A helical surface made largely of leucine, valine, methionine and proline offers a binder few polar handles. The problem is to fit that greasy shape while accommodating the arginines along it. Here the surface belongs to hemerythrin from Actinomycetes (the sequence may be one domain of it), and the binder is an 86-residue minibinder. All structures and effects below are model predictions, untested by experiment.

Target: MGHGGNVIQELTADHREVDELFARIQAMPPGDPGRRELADELTRELVRHAVAEEEHLYPTVRRYVDDGDDLADKEIADHGRIEGLLKDLEDCRPDDDRFDALVDELKASVTAHVADEENHLFPLLAESCSGEALDVLGARVRAAKESAPTRPHPAAPDTPPANRLLAPGMGMVDRVRDALSGRGHQRQG

Starting binder: RRRDRRDRRDYRDDRHDRRYYRKLREYIYYIKKFLKFQKEFIELILQLLREHPTEESYKLAEKMIEANAKYPENFIKLMIKLLRQL

Backbone model:
């Protein structure tokens, strides 16, 4: 489920949820099996968030923001790095020494990416788009999150038209896999 | 001058043909992936219902099938737009 508001409000709220998930993971002792569950929840939220940005936010940045192609390319490159870390974390047991190192590296990468969006990209978008356009974009991002993949797919396309054509298909498959494995059943979303 | 024009025309024709067939291969790949996802979705739904024959699973499957109904329509609309641009 989305948060509401325009695209900047929606995505900023996602960022705060991710911050809270990192804090919860890091508050648990190394090897606690609950860390696996929180890492899976973090993965689901980050992947849905990133895919929605790739489908709708970054194409809008390319269209309306000066140097938008360079900005969008940089943000998508960040997503690729983050998704690779999420894939490595998916394969990592919570009692593995590498689990903490992966979480630390992931948090650093996500924090830097989020700061660039909130302090640089979002203000530029707000200057370039009407309030109504930002509201419409918010609705599109919320809809995209509903059908987005919930698992990392590093080989998946990250730009339109391919990502819009294929992401919902991956999302449908991922969600049935999640239901079969019990992944995500204990949470609201 | 004529030679330059002829070289440019030959180069453009070759590039147009290569771009056309590259895009065609991309679109065939999209259709193949779409079909693969639809097949996997159906197989996993059937597995869910077979392994967990509960009211909760039936309601979840119904919700997932309803959500899936829009995807084929949207996929077809986008593919038609892309094919018209070839």
């Amino acid at each position: 489920m989305g948060h509401g508001g325009n695209v900047i409000q929606e995505l900023t709220a996602d960022h705060r949820e991710v911050d809270e998930l990192f804090a919860r993971i890091q508050a648990m002792p190394p090897g606690d099996p609950g860390r696996r569950e929180l890492a899976d929840e973090l993965t689901r939220e980050l992947v849905r968030h990133a895919v929605a940005e790739e489908e709708h936010l970054y194409p809008t940045v390319r269209r309306y923001v000066d140097d938008g192609d360079d900005l969008a390319d940089k943000e998508i490159a960040d997503h690729g790095r983050i998704e690779g870390l999420l894939k490595d974390l998916e394969d990592c047991r919570p009692d593995d020494d590498r689990f903490d190192a992966l979480v630390d590296e992931l948090k650093a990468s996500v924090t830097a990416h989020v700061a660039d969006e909130e302090n640089h990209l979002f203000p530029l978008l707000a200057e370039s788009c009407s309030g109504e356009a930002l509201d419409v974009l918010g609705a599109r991002v919320r809809a995209a999150k509903e059908s987005a993949p919930t698992r990392p797919h590093p080989a998946a396309p990250d730009t339109p038209p391919a990502n819009r054509l294929l992401a919902p298909g991956m999302g449908m498959v991922d969600r049935v896999r999640d239901a079969l494995s019990g992944r995500g059943h204990q949470r609201q979303g | 001058r004529r030679r330059d024009r002829r070289d440019r025309r030959d180069y453009r024709d070759d590039r147009h043909d290569r771009r056309y067939y590259r895009k065609l291969r991309e679109y065939i790949y999209y259709i193949k992936k779409f079909l693969k996802f639809q097949k996997e979705f159906i197989e996993l739904i059937l597995q869910l219902l077979r392994e967990h024959p509960t009211e909760e699973s039936y309601k979840l499957a119904e919700k997932m099938i309803e959500a899936n109904a829009k995807y084929p329509e949207n996929f077809i609309k986008l593919m038609i737009k892309l094919l018209r641009q070839l």

Two binder helices face the target between P161 and L180. Residues numbered up to 86 below are the binder's, and higher numbers are the target's. Each trial is made from the current lead and compared with it, and mutations carry forward only when the lead changes.

## Trial 1: K33W

K33, on binder helix 1, rests against target L166. Tryptophan here is predicted to weaken binding sharply. The variant has no reliable placement on the target, so its contacts are unknown, but the rigid indole may not fit where a flexible lysine does.

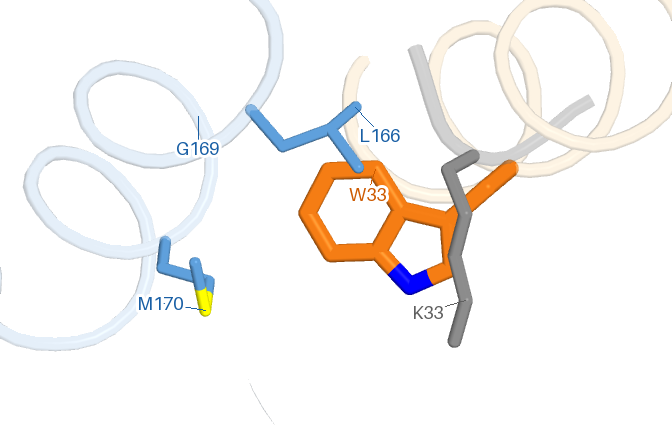
K33W laid onto the earlier pose near L166, G169 and M170, with the old side chain gray, the new one orange and target residues blue. These views use one predicted model apiece and draw its polar contacts as dashes; the discussion ignores those that don't recur across predictions.

## Trial 2: Y71S and F75I

On helix 2, Y71 hydrogen-bonds to the backbone of target L165 and covers P168, G169 and M172, while F75 lies against L165. Replacing both rings is predicted to weaken binding greatly, and no convincing complex emerges. Serine is probably too short to do tyrosine's job, although either mutation could be responsible.

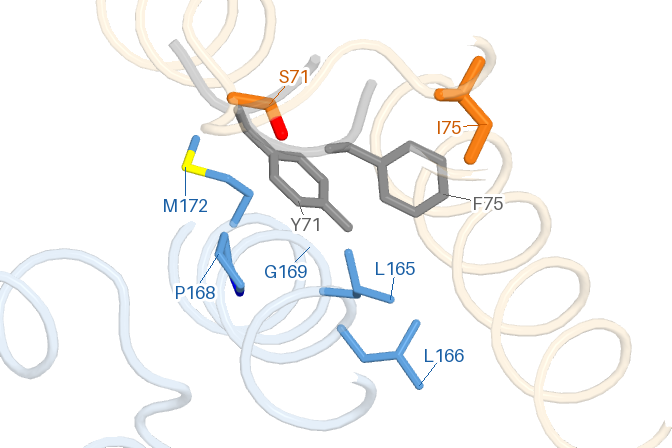
Y71S and F75I beside target L165, P168, G169 and M172.

## Trial 3: E40Q and L44F

On helix 1, E40 touches target V173 and forms a salt bridge with R177, and L44 meets V176 and L180. The pair is predicted to weaken binding severely. The docking becomes uncertain, so crowding by the phenyl ring is only a guess, inseparable from the change at position 40.

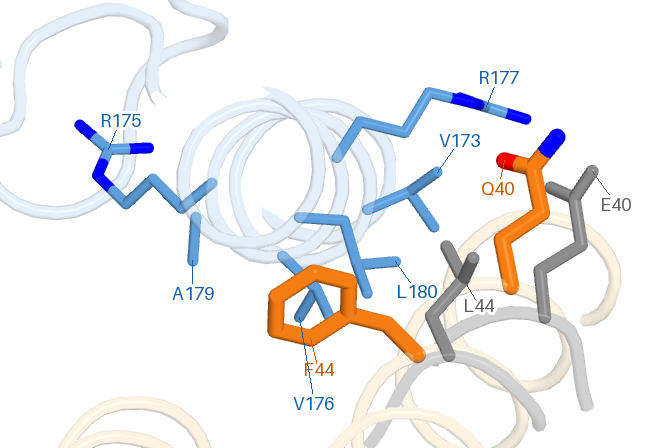
L44F and E40Q laid onto the earlier pose near target V173, V176, R177 and L180.

## Trial 4: L78E

L78 on helix 2 contacts target L165. Glutamate is predicted to strengthen binding substantially, and this variant becomes the current lead. E78 only grazes L165, and binder L82 loses contact with P161, so the contacts do not explain the gain. A negative charge might suit the neighbourhood of target R164, but no salt bridge is seen.

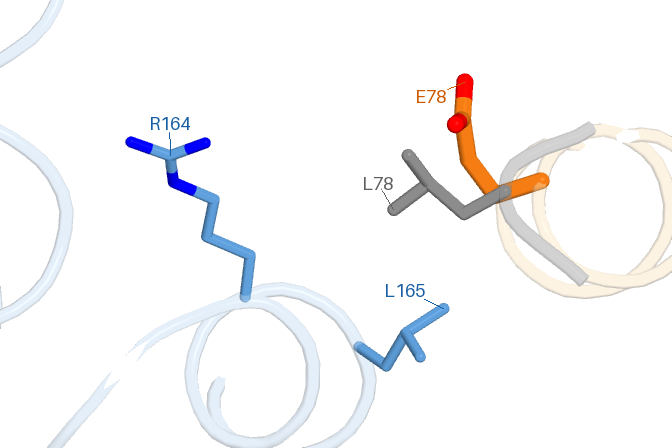
L78E beside target R164 and L165.

## Trial 5: F37L and Q47I

On helix 1, F37 lies over target L166, G169 and M170, and Q47 touches L180. Together the mutations are predicted to strengthen binding, and both join L78E in the current lead. L37 keeps G169 and M170 but gives up L166, while I47 stays on L180. Leucine may fit more comfortably over the glycine, or isoleucine may offer L180 a better nonpolar partner.

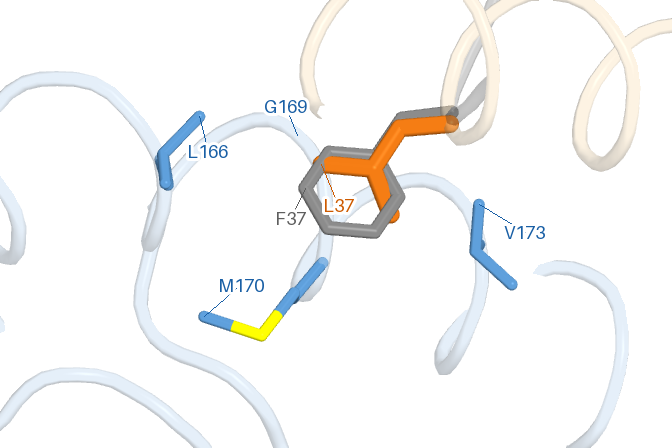
F37L with target L166, G169, M170 and V173.

## Trial 6: I47Q and M79L

I47 touches target L180, and M79 on helix 2 touches L165. Predicted binding is essentially unchanged, so the current lead stays. The restored glutamine still reaches L180, while L79 only brushes L165 and E78 loses it. This hints that F37L mattered more in trial 5, though neither trial isolates it.

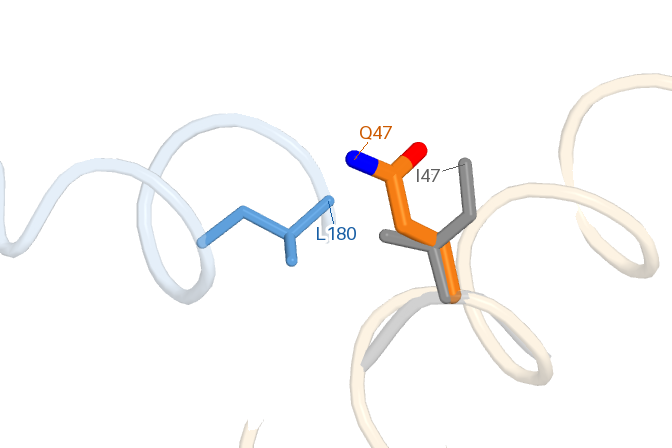
I47Q next to target L180.

## Trial 7: E40D and L44I

E40 contacts target V173 and pairs with R177, while L44 spans V176, R177 and L180 in the current lead. These mutations are predicted to weaken binding greatly. D40 keeps V173 without the salt bridge, and I44 no longer reaches L180. Charge and hydrophobicity are conserved, so shape is the likely problem: aspartate is shorter, isoleucine branches nearer the backbone, and both favor helices less.

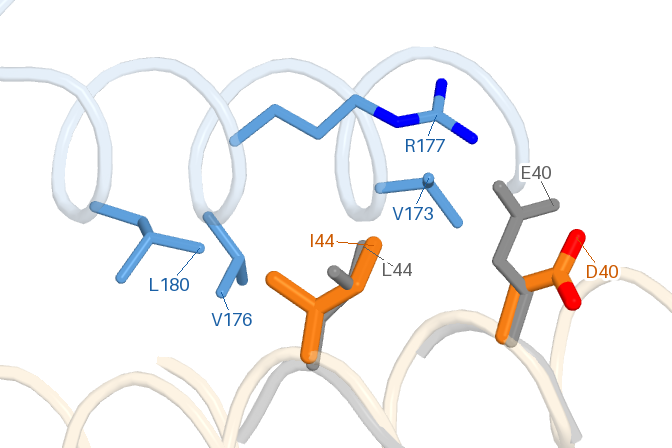
L44I and E40D facing target V173, V176, R177 and L180.

## Trial 8: L37D and E78L

L37 covers target G169 and M170, and E78 sits against L165. The combination is predicted to weaken binding by a wide margin. D37 retains only G169, L78 contacts L165, and Y71 picks up M172. Undoing trial 4 probably contributes, as may the cost of stripping water from a carboxylate over a nonpolar patch.

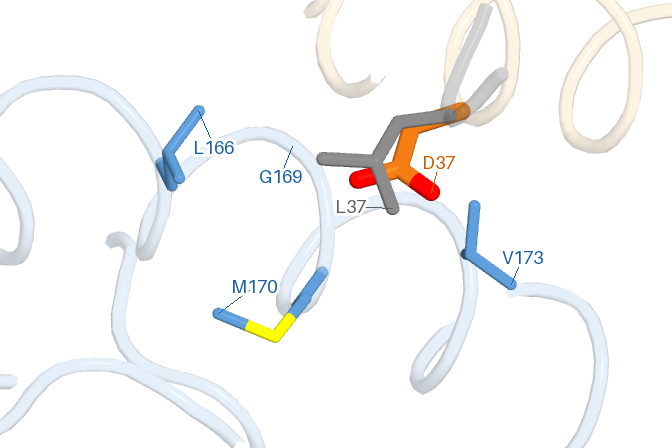
L37D with target L166, G169, M170 and V173.

## Trial 9: A67S and F75W

On helix 2, A67 lightly touches target M172 and F75 leans on L165. This variant is predicted to weaken binding. Both new residues keep those contacts, but E78 loses L165. The larger indole may disturb the packing around that leucine, or serine may make the helix less stable.

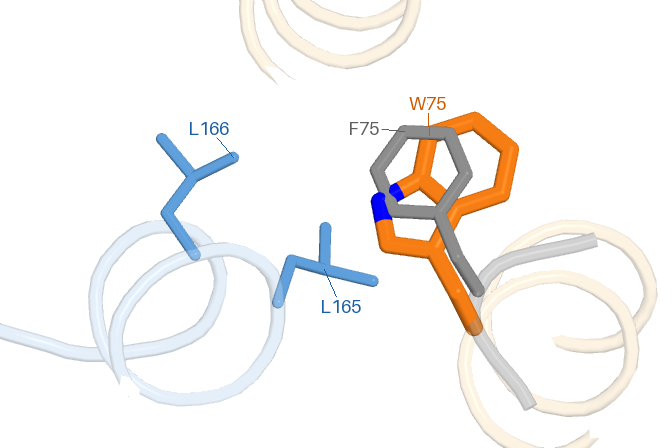
F75W beside target L165 and L166.

## Trial 10: E51L

E51, late in helix 1, just reaches target L180. Leucine leaves predicted binding about where it was and is not kept. It makes no lasting target contact, which suggests that the added hydrophobic surface has nothing to bury itself against.

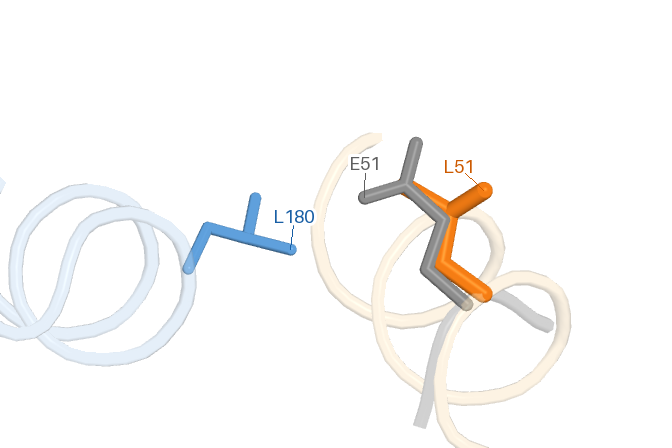
E51L near target L180.

## Trial 11: E51D and F75Q

E51 skims target L180, while the F75 ring contacts L165. Changing both is predicted to weaken binding sharply. D51 has no persistent partner, and Q75 both touches L165 and hydrogen-bonds to its backbone. Since position 51 tolerates leucine, the lost ring is the likelier cause: a new hydrogen bond need not repay lost nonpolar packing.

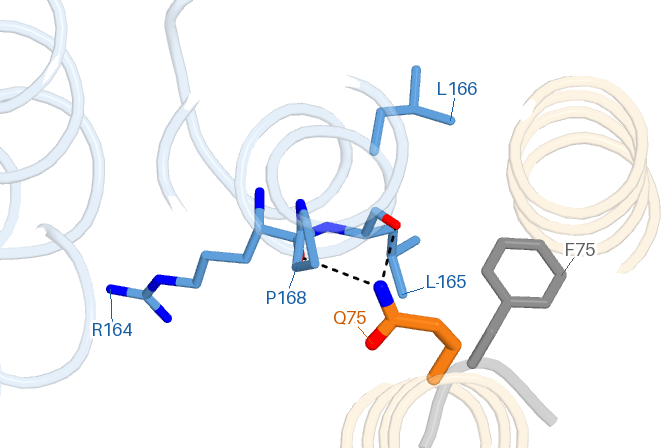
F75Q among target R164, L165, L166 and P168.

## Trial 12: Y30M and E40V

Y30 on helix 1 covers target A162 and L165, and E40 engages V173 and R177. Predicted binding hardly moves, and the current lead stands. M30 keeps both partners and V40 keeps V173, although the salt bridge goes and M79 loses L165. The salt bridge thus appears dispensable, unless methionine compensates for it.

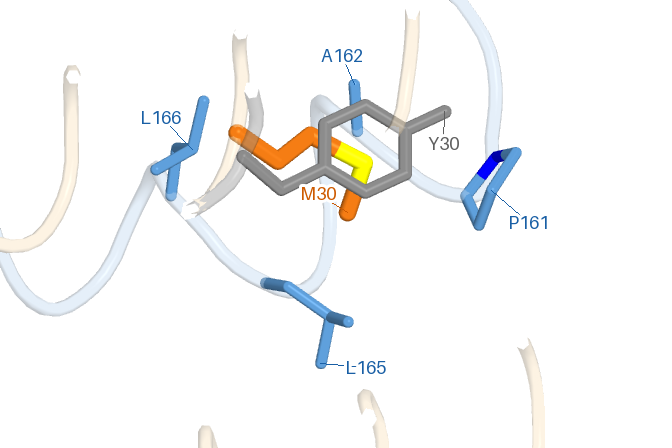
Y30M with target P161, A162, L165 and L166.

## Trial 13: T54N

T54 lies in a binder loop with no consistent target contact. Asparagine makes no appreciable difference to predicted binding and is not carried forward. It finds no stable partner either, as seems reasonable for a polar swap outside the interface.

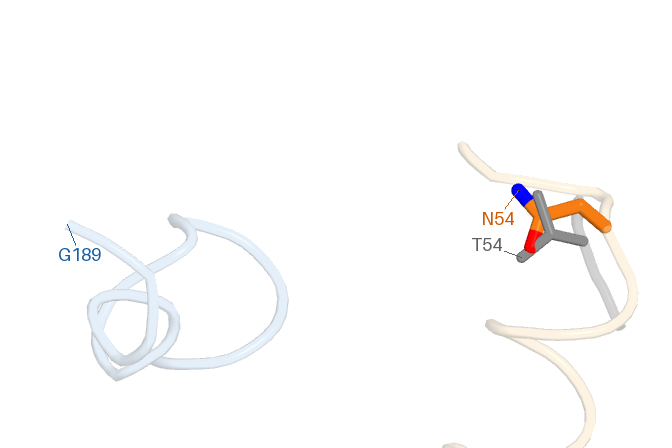
T54N with target G189.

## Trial 14: L37Y and E40P

L37 sits on target G169 and M170, and E40 meets V173 and R177. The mutations are predicted to weaken binding severely, leaving no dependable bound arrangement. Proline lacks the backbone NH that a helix needs and probably distorts helix 1. Tyrosine may add a poor fit over G169.

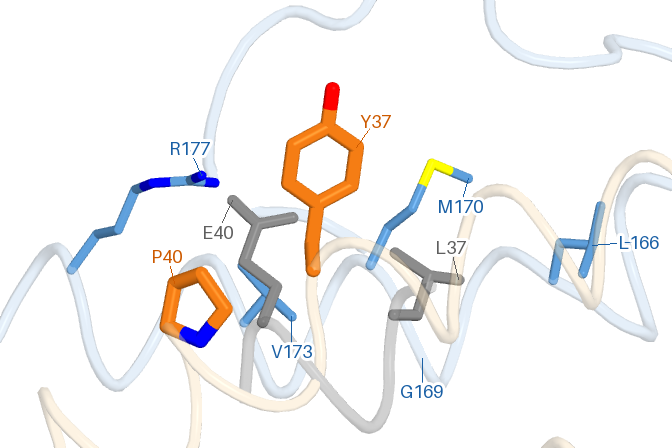
L37Y and E40P laid onto the earlier pose near target G169, M170, V173 and R177.

## Trial 15: L44A and L83F

L44 reaches target V176, R177 and L180, whereas L83 on helix 2 has no regular partner. The pair is predicted to weaken binding. A44 holds only V176, F83 stays off the target, and L37 gains L166. Lost coverage at position 44 is the simplest explanation.

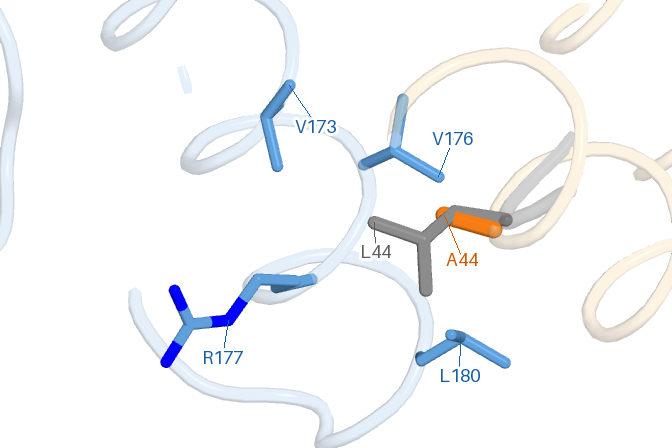
L44A facing target V173, V176, R177 and L180.

## Trial 16: H16G and P72A

Neither H16 on helix 1 nor P72 on helix 2 holds a contact with the target. Mutating them is predicted to strengthen binding, and both changes enter the current lead. The new residues also lack steady contacts, and M79 loses L165, so the interface offers no explanation. Removing proline may regularize the helix next to Y71, but G16 could also contribute.

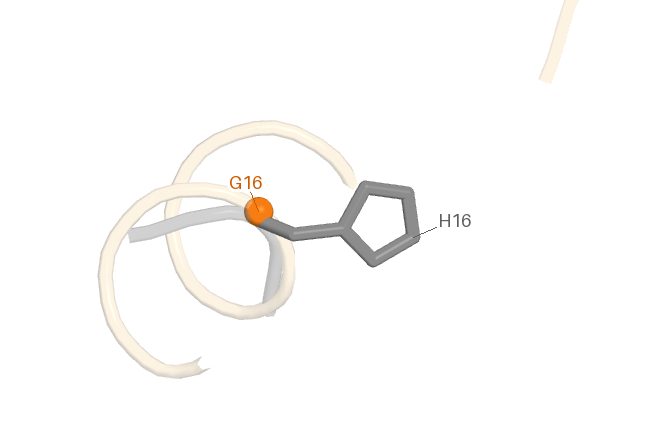
H16G, with no target residue close enough to draw.

## Trial 17: Y30E and L44M

Y30 now covers target P161, A162 and L165, and L44 contacts V176, R177 and L180. This combination is predicted to weaken binding greatly. E30 retains only A162, while M44 keeps leucine's partners and adds V173. That points toward the charge and lost coverage at position 30, without clearing methionine.

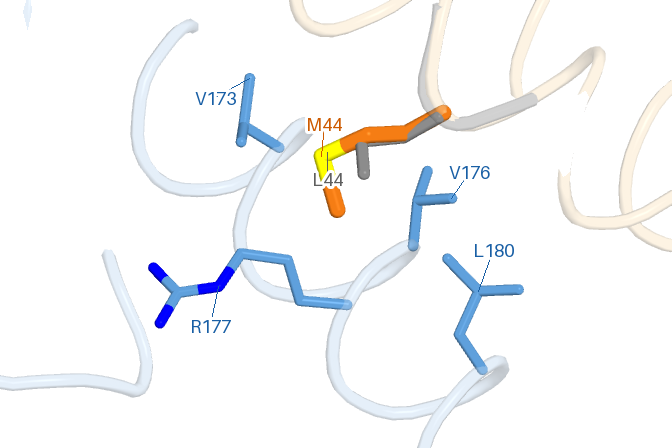
L44M against target V173, V176, R177 and L180.

## What the predictions favor

The best design comes from trial 16. It carries H16G, F37L, Q47I, P72A and L78E, which together are predicted to strengthen binding greatly over the start, and its interface is modelled with confidence.

Final binder: RRRDRRDRRDYRDDRGDRRYYRKLREYIYYIKKFLKLQKEFIELILILLREHPTEESYKLAEKMIEANAKYAENFIKEMIKLLRQL

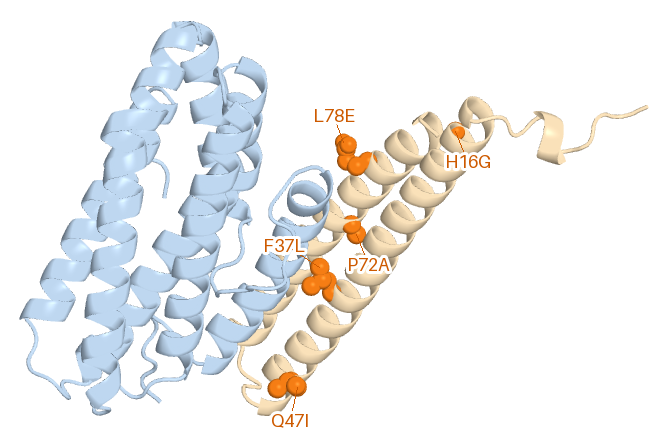
The final complex, with the target pale blue, the binder pale orange and side chains that differ from the start as orange spheres.

The predictions favor a mostly nonpolar stripe along binder helix 1: tyrosine or perhaps methionine at 30, slender lysine at 33 against target L166, leucine at 37 over G169 and M170, and leucine at 44 reaching from V176 to L180. Position 40 appears to accept glutamate or valine, and 47 isoleucine or glutamine. F41, I45 and L48 complete the stripe but are never varied.

On helix 2, they favor tyrosine at 71, with its hydrogen bond to the target backbone, and phenylalanine at 75 against L165. Glutamate is preferred to leucine at 78, the only gain traced to a single mutation.

They argue against tryptophan at 33 and, less directly because the mutations come in pairs, against acidic residues at 30 or 37, reshaping L44, replacing the rings at 71 and 75, and proline within either helix.